Client: The target is a type III secretion system SseB-like protein from Kribbella: MSEYLVAPMEEPDWVVSAEELAAALRERWPLARVGLGAVEGSSMLLEALIPLQPAPRELGVALSGTGQAVTLEPADLEAAAEFAVWFAGTLLPGRGIHLIEPGSMRSVEIVAGVSADEVRAGLT

The starting antibody Fv, numbered sequentially along its heavy (HC) and light (LC) chains, is: VH: QVQLQESGPGLVAPSQSLSITCTVSGFSLDYSWVNWVRQPPGKGLEWLGMIRSRGGTEYNSALKSRLSISKDNSKSQVFLKMNSLHTDDTARYYCARDTAVEGFYWGQGTTVTVSS VL: DIVLTQSPASLSASVGETVTITCRASGNVNDDLAWYQQKQGKSPQLLVYYADNLEDGVPSRFSGSGSGTQYSLKINSLQPDDFGSYYCQHFYDGYTFGGGTKLEIK

Structure prediction before any mutation:
């Protein structure tokens, strides 16, 4: 159980809409809890808790105040890889983002068509 | 095992402030969302607000001007503050963990009476 | 804010009867609605989540149904242990509760 970051390695020209991410999260994970942080005075724009199988696995998601980075905590690598591929494909098609392990600073670029298994292998 | 325990003042005078502490064990506030709910005697449940794992807060819009929720993850404590108390604020106050699959896991609650 | 209107406010029934409690939302809650049972002096206990999923350990005589703005909790073959108050709660926009239904033995 670890922390991962989904972010660009270079300054991005984009911002992820918290409202679009919330809608996408609820469509993909109907049982997720999703809250918009900026409305409640938080520095995060969005937080979510996603229940995973088998219980009690879960994926915590936070969209940064800039809308340009997502923290995944708690997470396992399998869930982080699946989220990163889904997030890039759904919200940032054709944009350069990476799945990053903050402690080691190891990363894998999320390229078009990459599978979650390939992303996971890149960090093992 | 998962436990939430509320601790409050019992009796408070009108116009004063209420402070209640929720002490948790068996889970981490770094990864969990905690809600506050109250129930006046003989009446229904009223959601007051929440604090999320990374510190975002949300409040019941009818009460927002009087409420503040904060936490100290290192002490495993969540705090509720309510200002400008009225006798209608007499209730049992609960904290509850939001378990994203199964709704709330509740504390036992603590009774607060607002009376002269 | 979404308001949940629960009906009936109170209900008397005999052991063995079937009862239905309804929860109407003022806006679409996208099936993100739970049902709780509360015994006197106790904290609420989850029965149903996401409209129609029965919580583990809850007897199969309990069932939830509905979608959009209309939801129901059904209790078949009422048992003495089923007394108490029942609440619906949504998680779509805020976390508000219905007004409750008190279930009593006839």
């Amino acid at each position: 159980m670890s922390e991962y970051l989904v972010a660009p390695m270079e300054e991005p020209d984009w911002v992820v809409s918290a409202e679009e991410l919330a809608a996408a999260l609820r469509e993909r994970w109907p049982l997720a809890r999703v809250g918009l942080g900026a409305v409640e005075g938080s520095s995060m724009l969005l937080e979510a808790l996603i229940p995973l199988q088998p219980a009690p696995r879960e994926l915590g998601v936070a969209l940064s105040g800039t809308g340009q980075a997502v923290t995944l905590e708690p997470a396992d690598l399998e869930a982080a890889a699946e989220f990163a591929v889904w997030f890039a494909g759904t919200l940032l098609p054709g944009r350069g983002i990476h799945l990053i392990e903050p402690g080691s600073m190891r990363s894998v670029e999320i390229v078009a068509g990459v599978s979650a298994d390939e992303v996971r292998a890149g960090l093992t | 095992q998962v436990q939430l325990q509320e601790s409050g003042p019992g009796l408070v005078a009108p116009s004063q402030s209420l402070s209640i502490t929720c002490t948790v064990s068996g889970f981490s506030l770094d990864y969990s969302w905690v809600n506050w709910v109250r129930q006046p005697p003989g009446k229904g449940l009223e959601w007051l607000g929440m604090i999320r794992s990374r510190g975002g807060t949300e409040y019941n819009s009818a009460l927002k001007s009087r409420l503040s929720i904060s936490k100290d993850n290192s002490k495993s404590q969540v705090f509720l503050k309510m200002n400008s108390l009225h006798t209608d604020d007499t209730a049992r106050y609960y904290c509850a963990r939001d378990t994203a699959v199964e709704g709330f896991y509740w504390g036992q609650g603590t009774t607060v009476t607002v009376s002269s | 804010d979404i308001v949940l209107t629960q009906s009936p406010a109170s209900l008397s029934a005999s052991v063995g009867e079937t009862v239905t409690i309804t929860c109407r939302a003022s806006g679409n809650v996208n099936d993100d609605l739970a049902w709780y049972q509360q015994k006197q002096g106790k904290s609420p206990q989850l029965l149903v989540y996401y409209a129609d999923n029965l919580e583990d350990g809850v007897p199969s005589r309990f069932s939830g149904s509905g979608s959009g703005t209309q939801y129901s909790l059904k209790i078949n073959s009422l048992q003495p242990d089923d007394f108490g108050s029942y609440y619906c709660q949504h998680f779509y926009d805020g976390y508000t509760f219905g007004g409750g239904t008190k279930l009593e033995i006839k």

Consultant: All structures and binding effects discussed here come from computation rather than measurement.

Client: Is predicted binding preserved, improved or reduced following HC Y31I?

Consultant: Preserved. In CDR-H1, isoleucine rests against target E73 and P74 as tyrosine does, so the aromatic ring seems dispensable. The starting design remains the baseline.

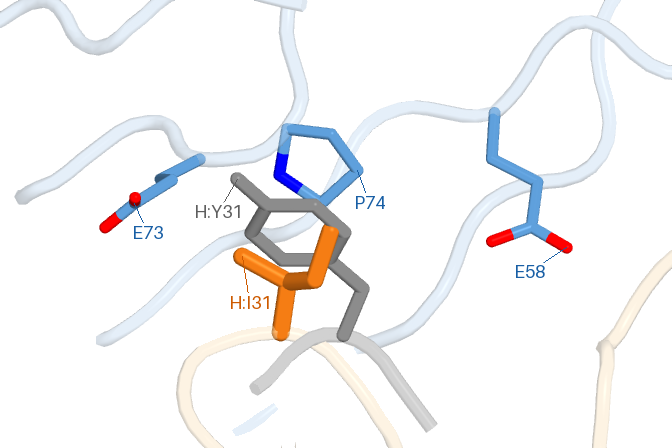
HC Y31I is shown with target E58, E73 and P74, with the old side chain gray, the new one orange and target residues blue. In every panel, a dashed line is a polar contact in that particular model; the discussion ignores those that don't recur across predictions.

Client: Is the LC Y95K variant predicted to bind more strongly or more weakly than the baseline?

Consultant: More weakly, so it is dropped. The CDR-L3 tyrosine grazes target R33, whereas lysine makes no lasting contact, and HC D98 loses its packing against that arginine. A positive charge near R33 may be unwelcome.

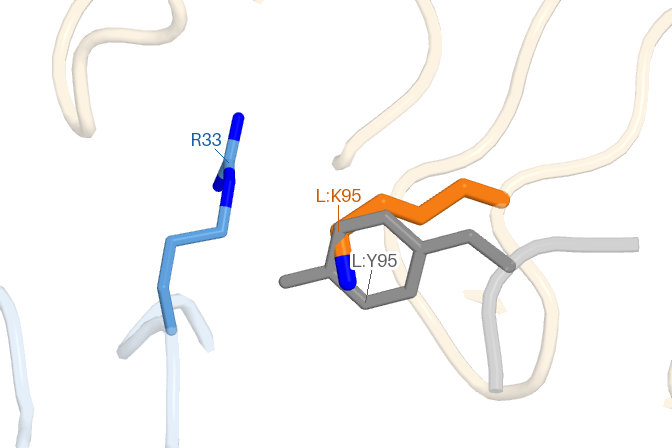
LC Y95K is shown with target R33.

Client: How does HC D98V look for binding?

Consultant: Promising: predicted binding improves, making this the baseline. The CDR-H3 aspartate forms a salt bridge with target R33, while valine only brushes target R33 and L49. However, HC T99 and E102 gain backbone hydrogen bonds to R33, replacing one from HC A100, which now reaches target I50. A better-seated loop may outweigh the lost charge pair.

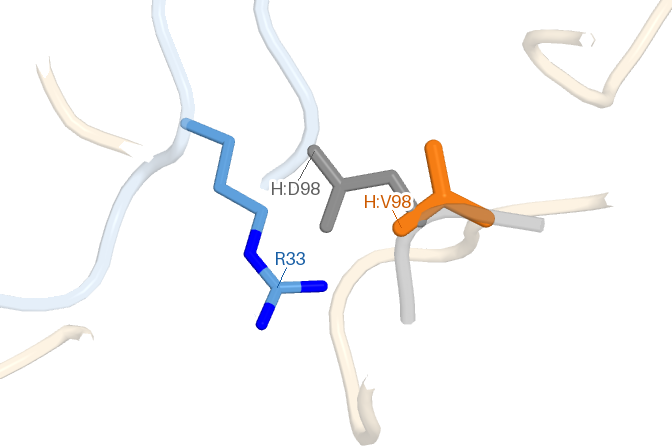
HC D98V is shown with target R33.

Client: Are HC R52D, T57Y and G103S together an improvement or a regression?

Consultant: A large predicted regression, with no reliable bound structure. In the baseline, which stays, HC R52 in CDR-H2 forms a salt bridge with target E47, HC T57 has no stable contact, and HC G103 in CDR-H3 skims target R33. Aspartate could repel E47, but no mutation can be blamed individually.

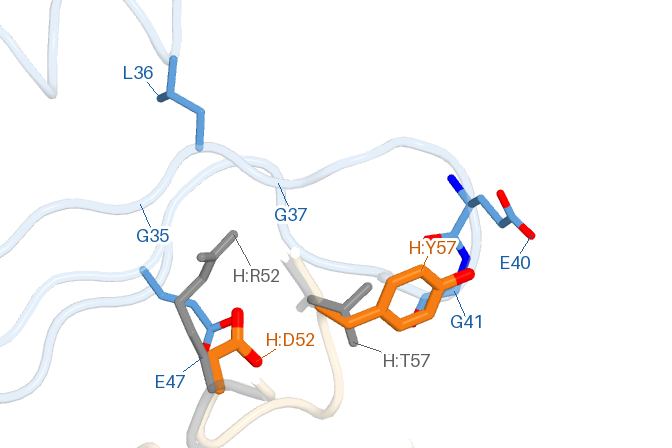
HC R52D and T57Y are overlaid on the earlier pose, near target G35, L36 and E47.

Client: Does LC F91Q leave binding intact?

Consultant: No, it impairs predicted binding, so phenylalanine stays. This CDR-L3 position trades packing against target R33 for a hydrogen bond. LC Y50 also loses contact with R33, and HC V101 with target P56. An aromatic face may suit arginine's flat charged group better than a flexible amide does.

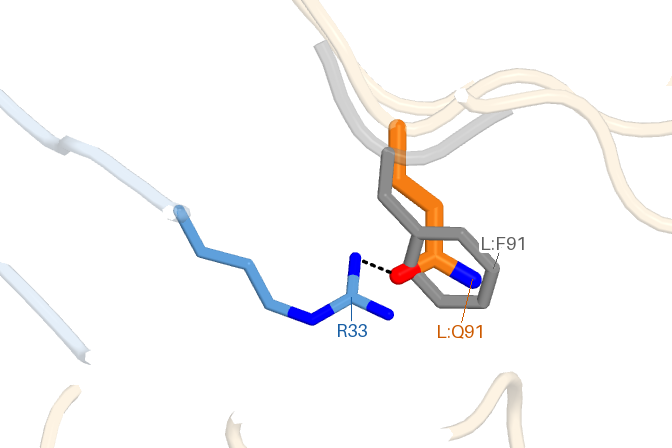
LC F91Q is shown with target R33.

Client: Following HC A100V, is binding preserved, improved or reduced?

Consultant: Sharply reduced in the prediction, so alanine stays. That CDR-H3 alanine nestles against target L49, I50 and P51, with a backbone hydrogen bond to target E58. Valine touches P51 and E58 but loses L49 and I50, and its backbone bonds to target R33 instead. Its branched side chain probably fits poorly.

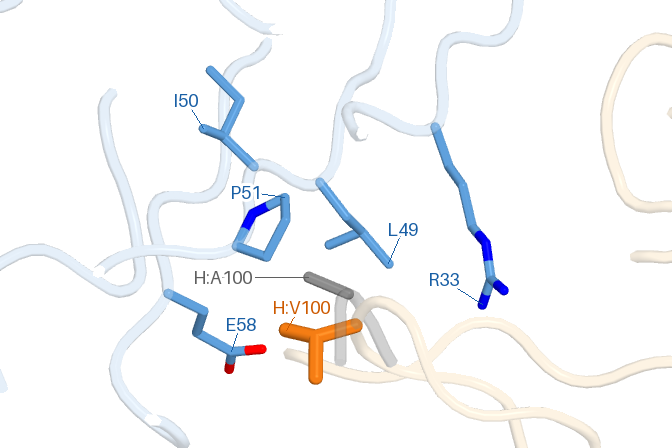
HC A100V is shown with target R33, L49, I50, P51 and E58.

Client: Which better describes LC Y50H, a stronger binder or a weaker one?

Consultant: A stronger predicted binder, and the new baseline. In CDR-L2, histidine keeps tyrosine's contacts with target L31 and P51 but gives up target R33. LC N30 gains a hydrogen bond to the backbone of target P30, and LC D32 settles against L31. The smaller ring may let neighbouring CDR-L1 approach more closely.

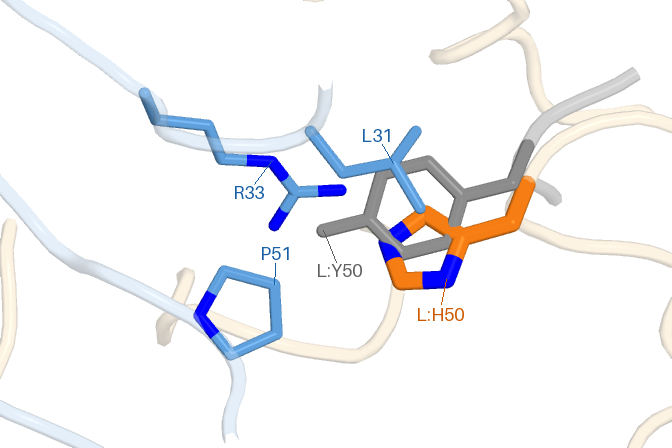
LC Y50H is shown with target L31, R33 and P51.

Client: How does HC E102I look?

Consultant: Poor; modelled binding deteriorates, and glutamate stays. Either CDR-H3 residue bonds to target R33 through its backbone, and HC W33 even gains contact with target V34, so the contacts do not explain the decline.

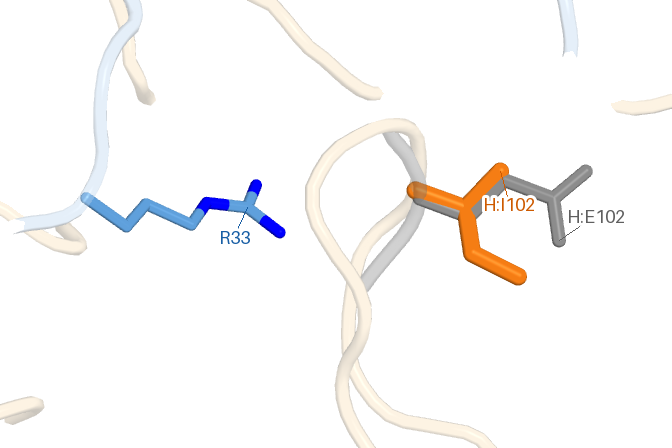
HC E102I is shown with target R33.

Client: Is combining HC Y31I, HC G56H and LC Y95W an improvement or a regression?

Consultant: A steep predicted regression, and the set is discarded. The binder shifts on the target. HC G56 in CDR-H2 has a backbone hydrogen bond to target E47, which histidine exchanges for packing against target G37. Isoleucine loses the hydrogen bond that HC Y31 now makes to target E73, and tryptophan loses LC Y95's glancing contact with target R33. Hydrogen bonds from LC N30 and Y92 also disappear. Each mutation's share is unresolved.

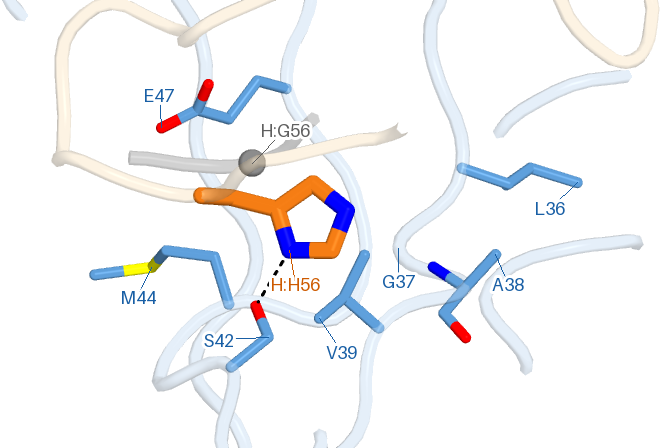
HC G56H is shown with nearby target residues including G37, M44 and E47.

Client: Do HC Y31I, HC R54K and LC G94P together leave binding intact?

Consultant: Yes, and they are predicted to improve it, so all three enter the baseline. In CDR-H2, lysine keeps arginine's salt bridge to target E73 and its contacts with target M44 and E47, losing target T71. Isoleucine retains packing against target E73 and P74 without the hydrogen bond. Neither glycine nor proline in CDR-L3 steadily touches the target, and the LC N30 and Y92 hydrogen bonds vanish again. Proline might stiffen its loop, but the contacts neither explain the gain nor single out a mutation.

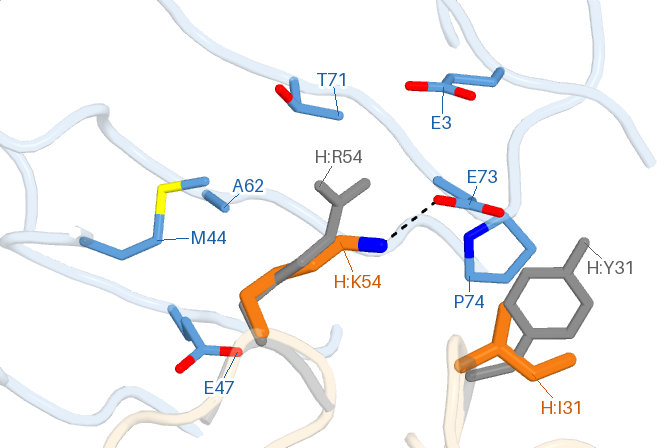
HC R54K and Y31I are shown with target residues including M44, E47, T71, E73 and P74.

Client: Is binding preserved, improved or reduced with HC W33V, G56N and T99M?

Consultant: Greatly reduced in the prediction, with no dependable placement, so the baseline holds. There, HC W33 in CDR-H1 spans target R33, E47, A48 and L49, while the backbones of HC G56 and T99 bond to E47 and R33 respectively. Valine is unlikely to cover tryptophan's broad footprint, though the other mutations may contribute.

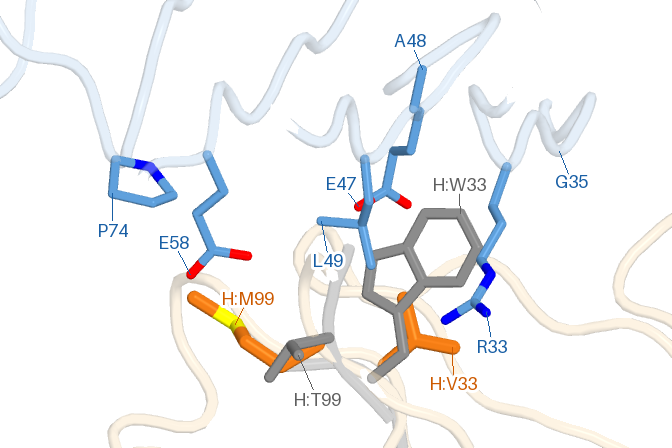
HC W33V and T99M are overlaid on the earlier pose, near target R33, E47, A48 and L49.

Client: Do HC W33Q, R52H and G56L make a stronger binder or a weaker one?

Consultant: A much weaker one is predicted, again without a trustworthy bound structure, and none is kept. All three original residues contact target E47, and HC R52 also lies against target G35. Replacing them together plausibly dismantles the fit along these strands.

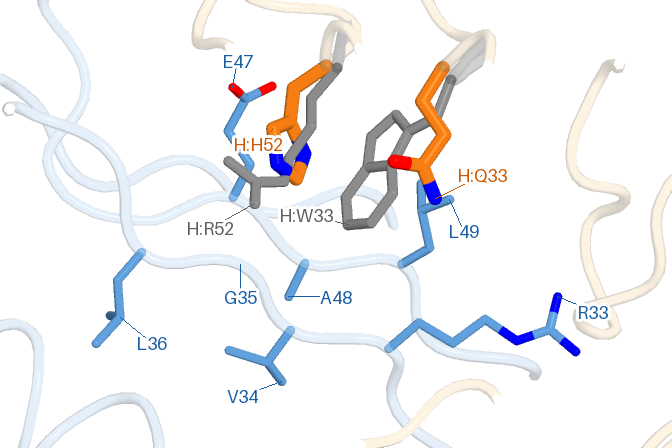
HC W33Q and R52H are overlaid on the earlier pose, near target R33, G35, E47 and L49.

Client: How does the combination of HC D30S, HC G103R and LC D31E look?

Consultant: Very poor; computed binding falls steeply, and the baseline stands. Serine in CDR-H1 gains a faint contact with target E73, and either acidic residue in CDR-L1 just brushes target L31. Arginine loses glycine's light contact with target R33. HC E102 also loses its bond to R33, and LC D32 its packing against L31. A bulky positive residue could disturb CDR-H3, but this trial does not isolate that effect.

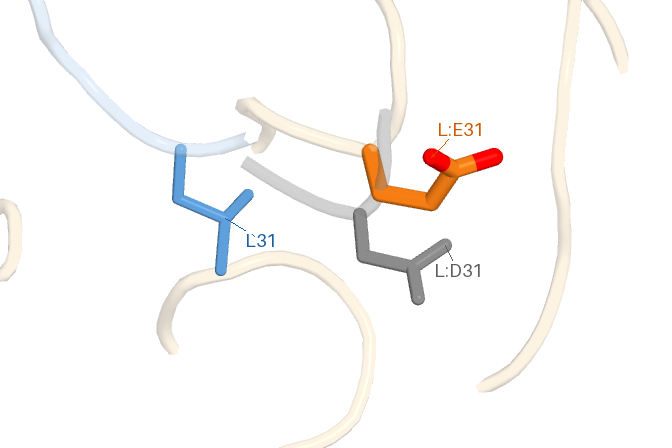
LC D31E is shown with target L31.

Client: Is HC S53A an improvement or a regression?

Consultant: Neither; predicted binding is on par, and serine stays. Alanine removes this CDR-H2 position's side-chain hydrogen bond to target E47 but keeps the backbone one, suggesting that the hydroxyl adds little.

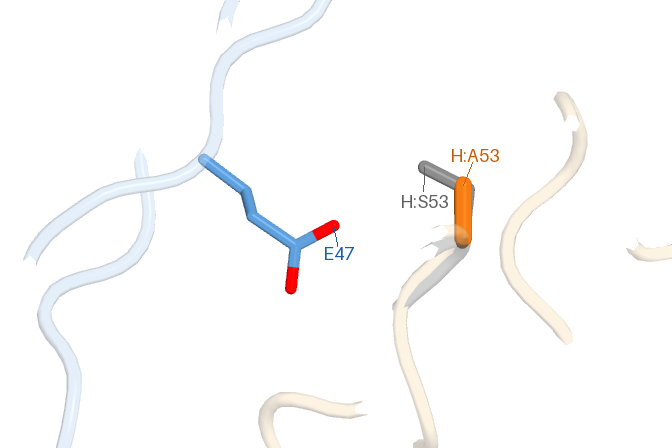
HC S53A is shown with target E47.

Client: Does HC A100M leave binding intact?

Consultant: No, it weakens predicted binding and is dropped. Alanine's packing against target L49, I50 and P51 disappears, as does its backbone bond to target E58, which methionine merely grazes. As with valine, a larger side chain seems hard to accommodate, though methionine's flexibility may soften the penalty.

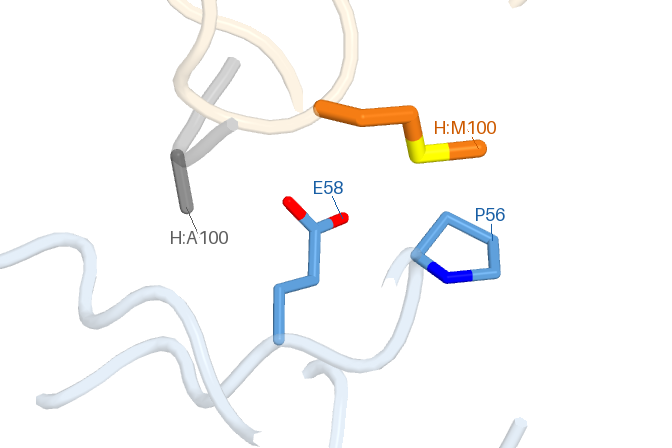
HC A100M is shown with target P56 and E58, with the old binder overlaid on the new pose.

Client: Which design comes out best overall?

Consultant: The one carrying HC Y31I, R54K and D98V with LC Y50H and G94P. It is predicted to bind far better than the start, with a confidently modelled interface. Its sequence is: VH: QVQLQESGPGLVAPSQSLSITCTVSGFSLDISWVNWVRQPPGKGLEWLGMIRSKGGTEYNSALKSRLSISKDNSKSQVFLKMNSLHTDDTARYYCARVTAVEGFYWGQGTTVTVSS VL: DIVLTQSPASLSASVGETVTITCRASGNVNDDLAWYQQKQGKSPQLLVYHADNLEDGVPSRFSGSGSGTQYSLKINSLQPDDFGSYYCQHFYDPYTFGGGTKLEIK

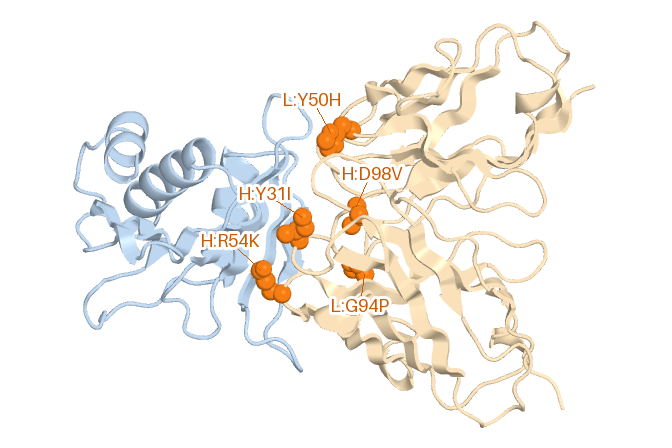
The final complex shows the target in pale blue and the binder in pale orange, with side chains that differ from the start as orange spheres.

Client: What does this target want from a binder?

Consultant: The predictions favor surrounding target R33 with aromatic residues at HC W33 and LC F91, an acidic partner at LC D32, and backbone hydrogen bonds from HC T99 and E102. Valine is preferred to aspartate at HC 98. The hydrophobic patch at target L49, I50 and P51 suits a small HC A100, with HC V101 and the compact ring of LC H50 also meeting P51.

Around target E47, they favor keeping HC R52 and the backbone bonds from HC 53, 54 and 56, with a positive side chain at HC 54 for target E73. HC 31 tolerates tyrosine or isoleucine, and HC 53 serine or alanine.

They argue against enlarging HC A100, and against glutamine at LC 91, lysine at LC 95 or isoleucine at HC 102. Replacing HC W33, R52, G56 or G103 also looks risky, though that evidence comes only from combined mutations.